Interviewer: The target is an HPt domain-containing protein from an unclassified Bradyrhizobium: MFRSDDGAVKHISESYRHLHGICGIGPTVGFSATGEAAHFAEATLMQAHHESRGLTEEEALSLKKALEHLRVVATSELRLMYQRGG

The starting binder is a nanobody, numbered sequentially along its chain: QVQLQESGGGLVQAGGSLRLSCAASAALSNLQYVGWYRQAPGKERAAAAAAFVDGYIFAADSVKGRFTISRDNAKNTVYLQMNSLKPEDTAVYYCAALENRPGGRKYWGQGTQVTVSS

Backbone model:
Amino acid sequence: MFRSDDGAVKHISESYRHLHGICGIGPTVGFSATGEAAHFAEATLMQAHHESRGLTEEEALSLKKALEHLRVVATSELRLMYQRGG
Amino acid sequence: QVQLQESGGGLVQAGGSLRLSCAASAALSNLQYVGWYRQAPGKERAAAAAAFVDGYIFAADSVKGRFTISRDNAKNTVYLQMNSLKPEDTAVYYCAALENRPGGRKYWGQGTQVTVSS
């Protein structure tokens, strides 16, 4: 959604912070691939976040693709951690 | 340990093209992704494009339609084809890669300068 109201801006900022957190913590707990996938997902939000606005249609599509990729990577990495007993 | 070697930077007129290469010391299948970051004067380093081993392609909105990332697995090399270059594309371009293994590390190249004159 590319609206510029306060609600959209707040949701973008919260999503950015959550993705940024995953990016920072992932490598330290053995989830490096998940952390990098989150990093690229946060990159899709970067411009809207810096401009304090909602997403354009193209930005929303890019975010959707990045989050699907993050889901796949996180699931695969979690499975590897179970194999290591972790 | 992964070594990344960039090449192909230089000076080009606006509207022109350049192709950057990033040769990796490991097979590309052993890397979760290989990607390109750029840092313009006075700005923070930001991701421009990345090619993941599973086929996912990231491209920043500012370069979509103009930059195309591709892989040559036989040469362990990732290319960034940059078309329709603009002065705002002027930056140092860095290759980066993440090992495709648990606890894998991220590695960076030394960077290559791209300067787009108007």
């Amino acid at each position: 959604m590319f609206r510029s109201d306060d609600g959209a801006v707040k949701h973008i900022s919260e999503s950015y912070r959550h993705l940024h957190g995953i990016c920072g913590i992932g490598p330290t707990v053995g989830f490096s691939a998940t952390g990098e996938a989150a990093h690229f997902a946060e990159a899709t939000l970067m411009q809207a976040h810096h401009e304090s606005r909602g997403l354009t249609e193209e930005e929303a599509l890019s975010l959707k693709k990045a989050l699907e990729h993050l889901r796949v990577v996180a699931t695969s990495e979690l499975r590897l951690m179970y194999q290591r007993g972790g | 340990q992964v070594q990344l070697q960039e090449s192909g930077g230089g000076l080009v007129q606006a509207g022109g093209s350049l192709r950057l290469s990033c040769a990796a010391s490991a097979a590309l299948s052993n890397l979760q992704y290989v990607g390109w970051y750029r840092q313009a004067p006075g700005k923070e380093r930001a991701a421009a494009a990345a090619a993941f081993v599973d086929g996912y392609i990231f491209a920043a909105d500012s370069v979509k339609g103009r930059f195309t990332i591709s892989r040559d697995n036989a040469k362990n090399t990732v290319y960034l084809q940059m078309n329709s270059l603009k002065p705002e594309d002027t930056a140092v371009y860095y290759c980066a890669a993440l090992e495709n293994r648990p606890g894998g590390r991220k590695y960076w190249g030394q960077g290559t300068q791209v300067t787009v004159s108007s």

Designer: All structures and binding outcomes here are computed predictions, not measurements.

Interviewer: The first trial is L98R. The binder's Leu98, in CDR3, rests against the target's Ser32, Ala33 and Glu36. How does the variant fare?

Designer: It is predicted to fare far worse. Arginine forms a salt bridge with Glu36, but the binder's Gln32 and Tyr37 lose their contacts with the target's Ala33 and His39. A long, charged side chain here probably disturbs the surrounding fit.

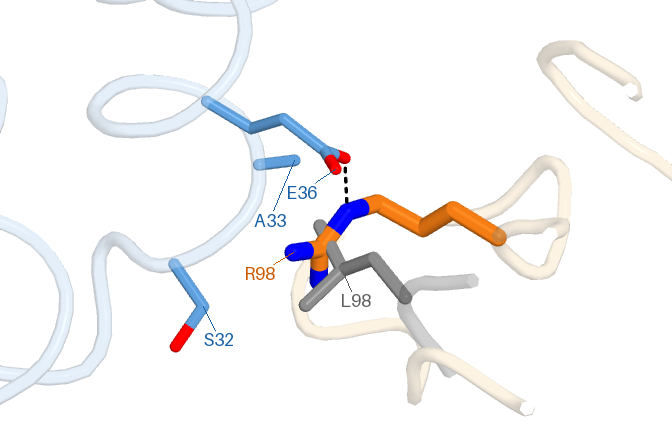
L98R beside the target's Ser32, Ala33 and Glu36, with the old side chain gray, the new one orange and target residues blue. The close-ups each come from a single predicted structure, whose polar contacts are dashed; the text follows the consensus of the predictions, so the two can differ.

Interviewer: Phe52, in the binder's CDR2, lies against the target's Phe40 and His69. Would binding suffer with F52I?

Designer: Yes, predicted binding suffers badly, and no reliable pose emerges. Those two target rings may need a broad aromatic partner, which isoleucine cannot supply.

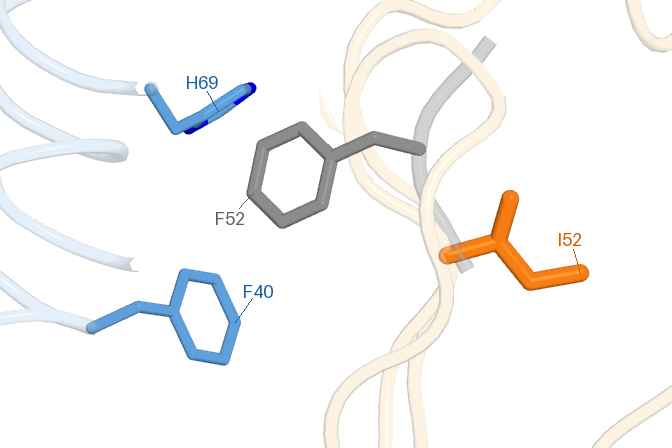
F52I laid onto the earlier design's pose, near the target's Phe40 and His69.

Interviewer: The backbone of Gly104, in CDR3, hydrogen-bonds to the target's Ser32. Would G104P strengthen binding?

Designer: No, it is expected to weaken greatly. Proline touches Ser32, but the hydrogen bond goes, as does some packing elsewhere. Proline lacks a backbone NH and restricts the loop, and either could matter.

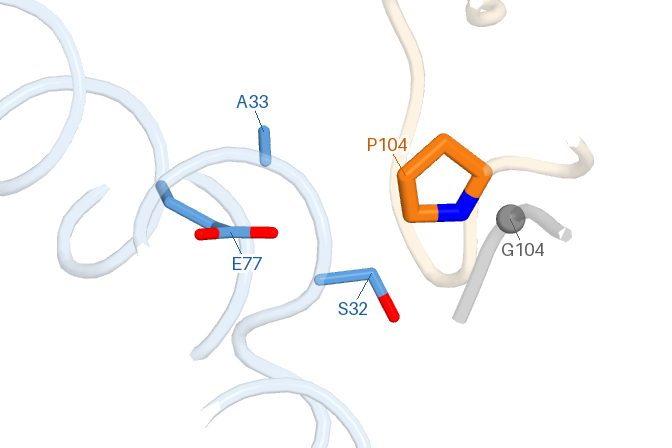
G104P with the target's Ser32, Ala33 and Glu77.

Interviewer: Tyr56, in CDR2, sits against the target's Lys65, Ala66 and His69. What happens to affinity with Y56W?

Designer: Predicted affinity falls. Tryptophan keeps those neighbors and also reaches the target's Phe40, so the contacts alone don't explain the loss.

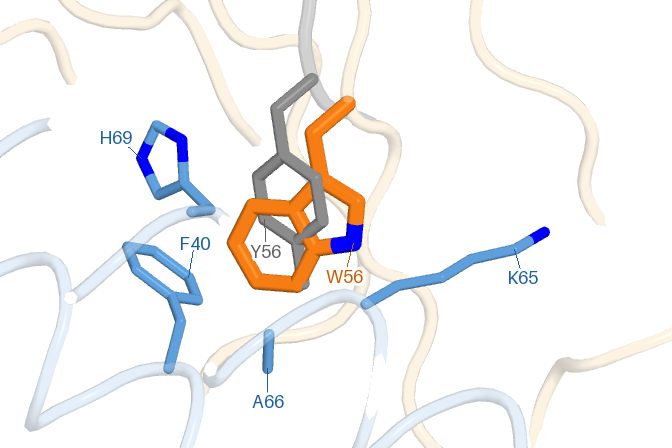
Y56W among the target's Phe40, Lys65, Ala66 and His69.

Interviewer: Tyr33, in CDR1, touches the target's Glu36 and Phe40 and hydrogen-bonds to Glu36. How does Y33F compare with the working design?

Designer: It fares worse in the prediction. The ring still meets both residues, but without the hydroxyl there is no hydrogen bond, which is the likely cost.

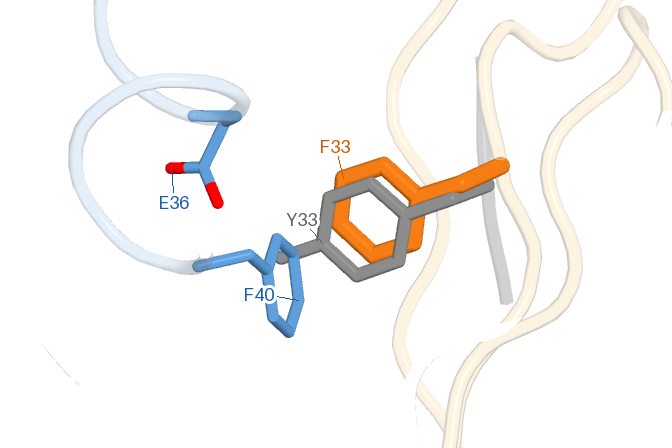
Y33F beside the target's Glu36 and Phe40.

Interviewer: Back at the binder's Leu98, next to the target's Ser32, Ala33 and Glu36, would L98N hurt binding?

Designer: Yes, severely, according to the prediction, and the binder has no dependable placement. Asparagine is close to leucine in size but polar, which suggests that hydrophobic character matters here.

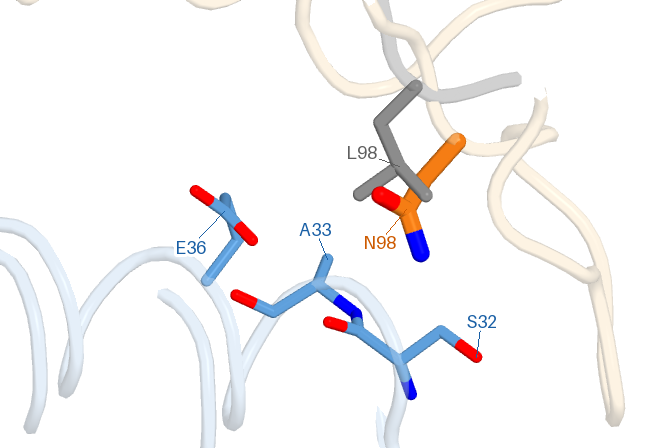
L98N with the target's Ser32, Ala33 and Glu36.

Interviewer: Would binding get stronger with G104Q, replacing the glycine that bonds to the target's Ser32?

Designer: No, modelled binding weakens. Glutamine only grazes Ser32, the backbone hydrogen bond disappears, and the binder's Leu98 also loses touch with that serine. The loop may need glycine's small size or flexibility to get close.

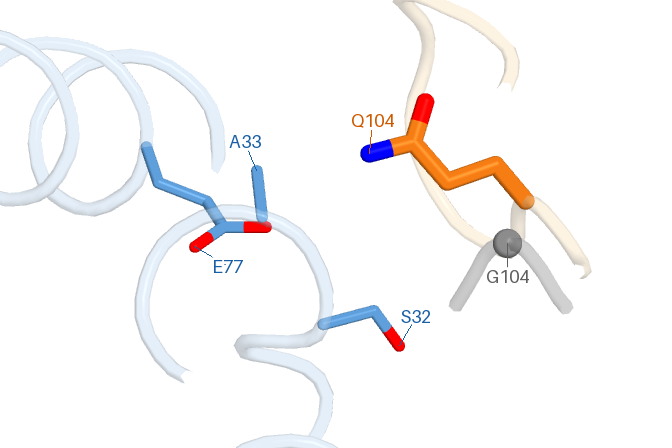
G104Q near the target's Ser32, Ala33 and Glu77.

Interviewer: What does L98V do to affinity, given leucine's contacts with the target's Ser32, Ala33 and Glu36?

Designer: Computed affinity falls, though less than with arginine or asparagine. Valine keeps Ser32 and Ala33 but misses Glu36, and the binder's Phe58 loses the target's Thr44. Valine seems to have suitable chemistry but too little reach.

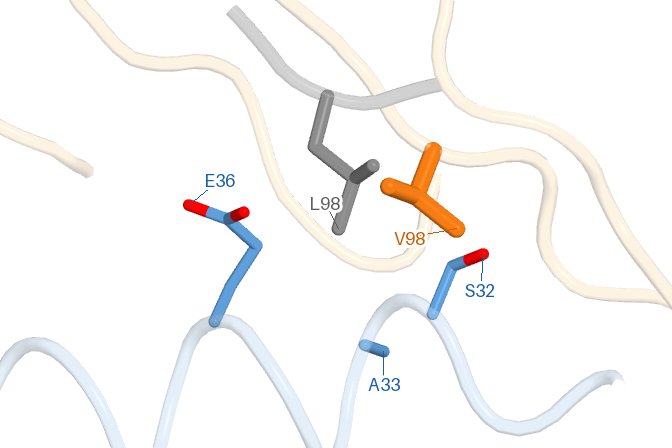
L98V beside the target's Ser32, Ala33 and Glu36.

Interviewer: And how does L98Q fare at that same three-residue patch?

Designer: Far worse, the prediction says, with no trustworthy pose. Glutamine has the length that valine lacks, so its polar tip is probably the problem.

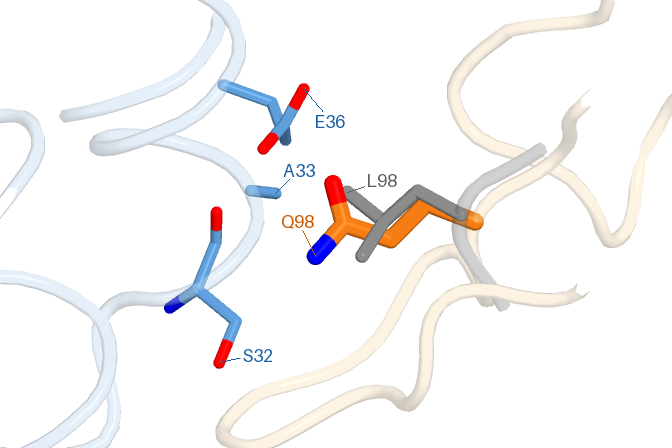
L98Q with the target's Ser32, Ala33 and Glu36.

Interviewer: Would binding suffer with Y33R, replacing the tyrosine that meets the target's Glu36 and Phe40?

Designer: Yes, the predicted loss is large, and the pose is uncertain. Arginine could in principle pair with Glu36, but this position appears to need a ring against Phe40 as well as a hydrogen bond.

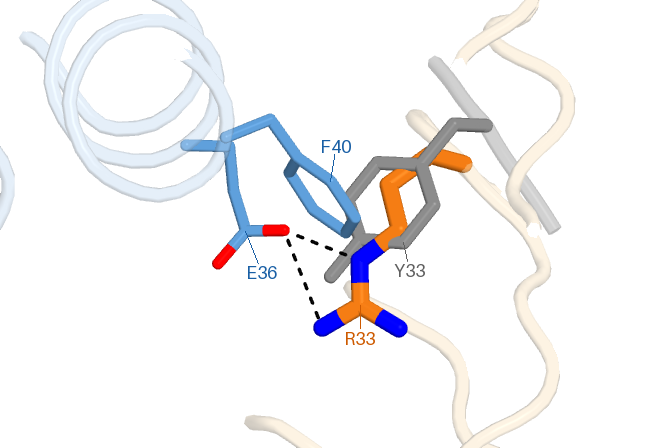
Y33R near the target's Glu36 and Phe40.

Interviewer: The binder's Tyr56 still covers the target's Lys65, Ala66 and His69. Would Y56R tighten binding?

Designer: No, it is expected to weaken sharply, and no convincing complex forms. The substitution removes an aromatic ring and may put positive charge beside Lys65, both plausible penalties.

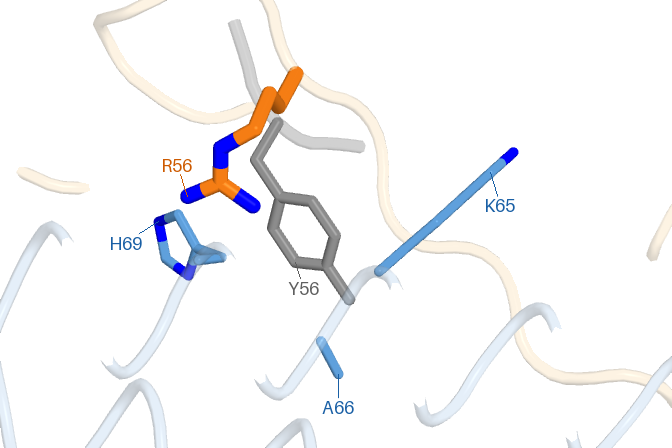
Y56R laid onto the earlier design's pose, by the target's Lys65, Ala66 and His69.

Interviewer: What happens to affinity if Y56L puts leucine against those same residues?

Designer: Predicted affinity drops steeply, again without a reliable pose. Leucine is uncharged, so losing the flat ring may be damaging enough by itself.

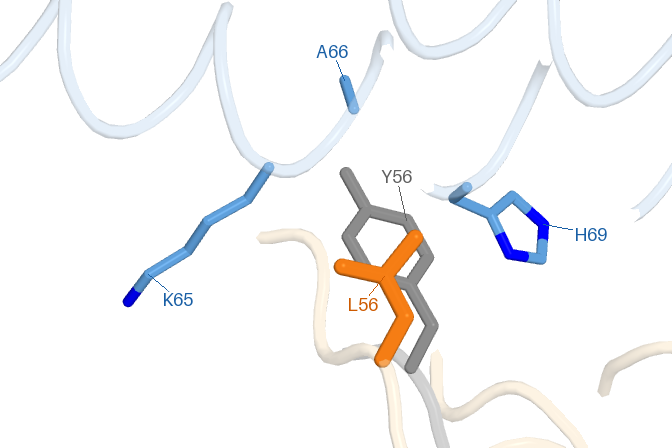
Y56L with the target's Lys65, Ala66 and His69.

Interviewer: Gly103, in CDR3, only brushes the target's Gly30 and Ser32. How does G103Y fare?

Designer: It is predicted to fare better, and becomes the working design. Tyrosine settles against the target's Val29 and Gly30, where a helix gives way to a loop. Its ring probably covers surface that glycine leaves unused.

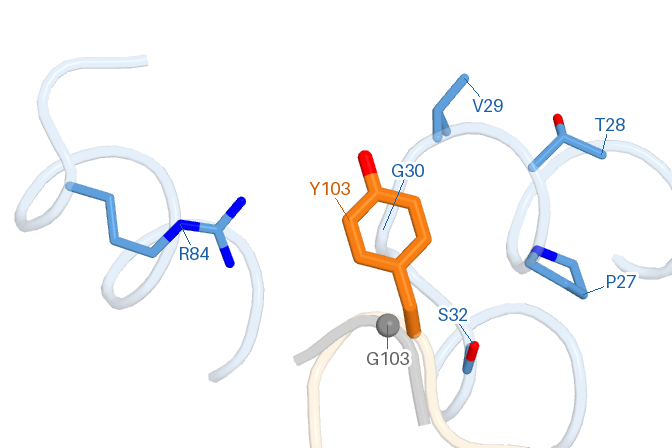
G103Y near the target's Pro27, Thr28, Val29, Gly30, Ser32 and Arg84.

Interviewer: With Tyr103 carried forward, consider Asp54 in CDR2, which hydrogen-bonds to the target's His69. Would binding suffer with D54N?

Designer: Yes, modelled binding suffers greatly, and the binder's placement becomes unclear. Asparagine has nearly the same shape, so aspartate's negative charge is probably what suits the histidine.

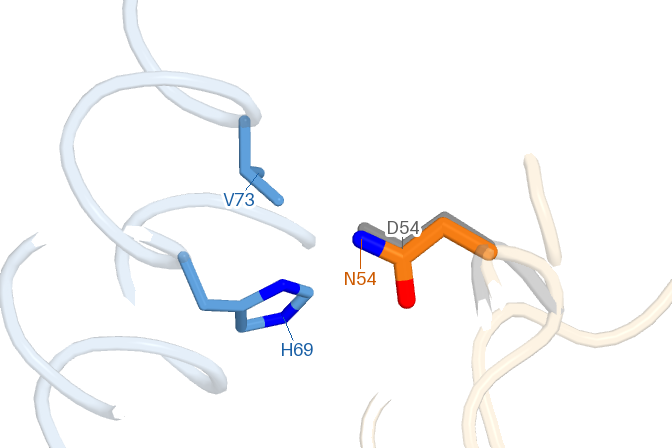
D54N laid onto the earlier design's pose, near the target's His69 and Val73.

Interviewer: Would Y56L strengthen this new working design, replacing the ring by the target's Lys65, Ala66 and His69?

Designer: No, predicted binding is again far weaker, with no dependable pose. The gain in CDR3 does not appear to make that ring dispensable.

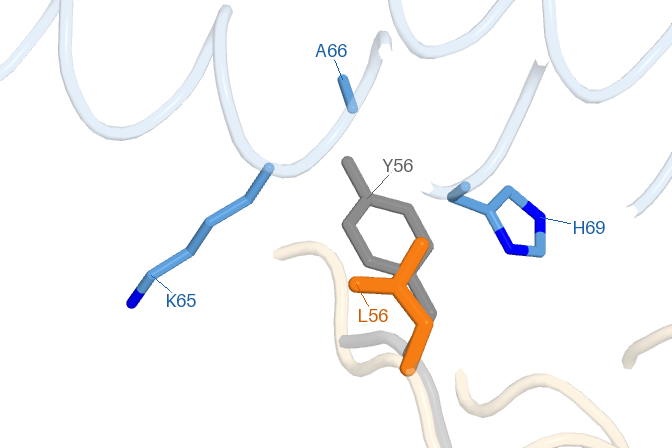
Y56L in the Tyr103 design, with the target's Lys65, Ala66 and His69.

Interviewer: What happens to affinity with Y56W at that same site, now alongside Tyr103?

Designer: Computed affinity falls. Tryptophan touches the target's Phe40, Ala66 and His69, but this time not Lys65. It does less harm than leucine or arginine, suggesting that a ring matters and tyrosine's fits best.

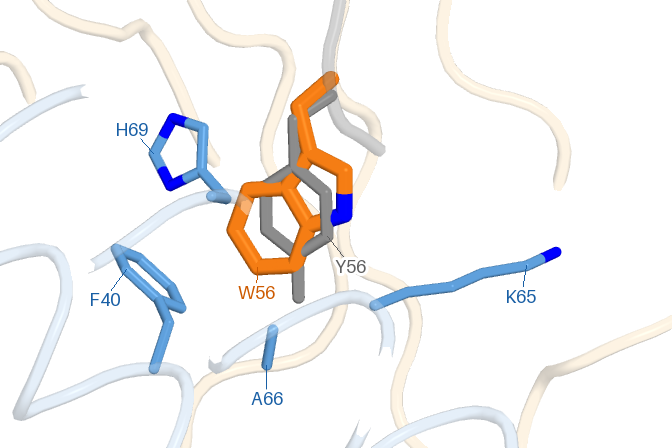
Y56W in the Tyr103 design, among the target's Phe40, Lys65, Ala66 and His69.

Interviewer: How does G104H fare, replacing the glycine whose backbone bonds to the target's Ser32?

Designer: Far worse in the prediction, with no credible pose. As with proline and glutamine, a side chain here likely interferes with the loop's close approach.

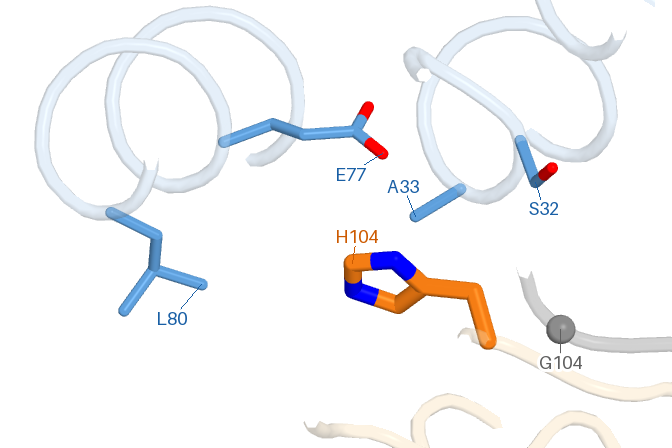
G104H near the target's Ser32, Ala33, Glu77 and Leu80.

Interviewer: Would binding suffer with F52W, changing the ring that lies against the target's Phe40 and His69?

Designer: No, predicted binding actually improves, and the substitution is kept. Tryptophan retains both contacts and extends to the target's Ala33, Glu36 and Ala37. The small alanines probably leave room for a broader ring, consistent with the loss seen with isoleucine.

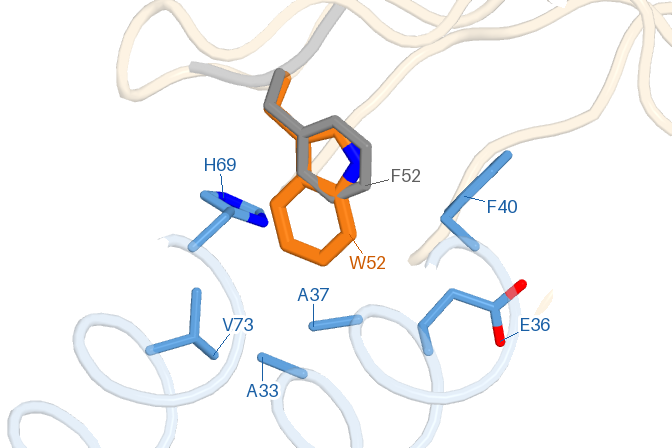
F52W among the target's Ala33, Glu36, Ala37, Phe40, His69 and Val73.

Interviewer: Which design is best overall?

Designer: The one carrying F52W+G103Y. It is predicted to bind far better than the start, with a confidently modelled interface. Its sequence is: QVQLQESGGGLVQAGGSLRLSCAASAALSNLQYVGWYRQAPGKERAAAAAAWVDGYIFAADSVKGRFTISRDNAKNTVYLQMNSLKPEDTAVYYCAALENRPYGRKYWGQGTQVTVSS

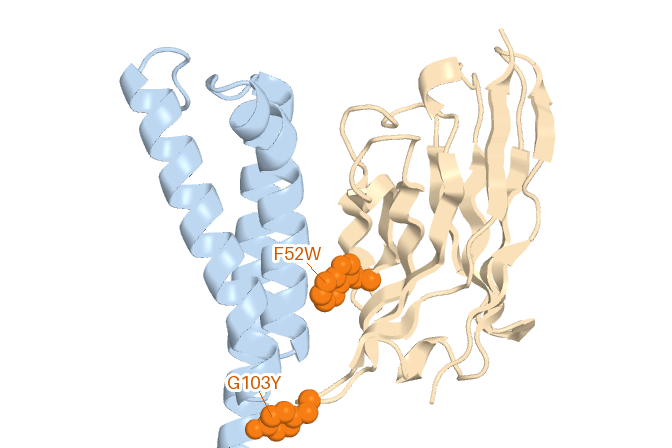
The final complex, with the target pale blue, the binder pale orange and the changed side chains as orange spheres.

Interviewer: What does this target want from a binder?

Designer: The predictions favor aromatic rings around the target's Phe40 and His69. On the binder, that means tryptophan at 52, tyrosine at 56, and tyrosine at 33, whose hydroxyl bonds to the target's Glu36. They also favor aspartate at 54 for His69. In CDR3, they favor hydrophobic leucine at 98, tyrosine at 103 over the target's Val29 and Gly30, and glycine at 104 against its Ser32.

The binder's Tyr37, Phe58 and Lys106 also meet the target, at His39, Phe40 and Glu36 respectively, but no trial tests them.

The predictions argue against polar or shorter side chains at binder position 98, replacing Gly104, neutralizing Asp54, and giving up the rings at 33, 52 or 56. Extra bulk depends on the site: tryptophan is favored at 52 but not at 56.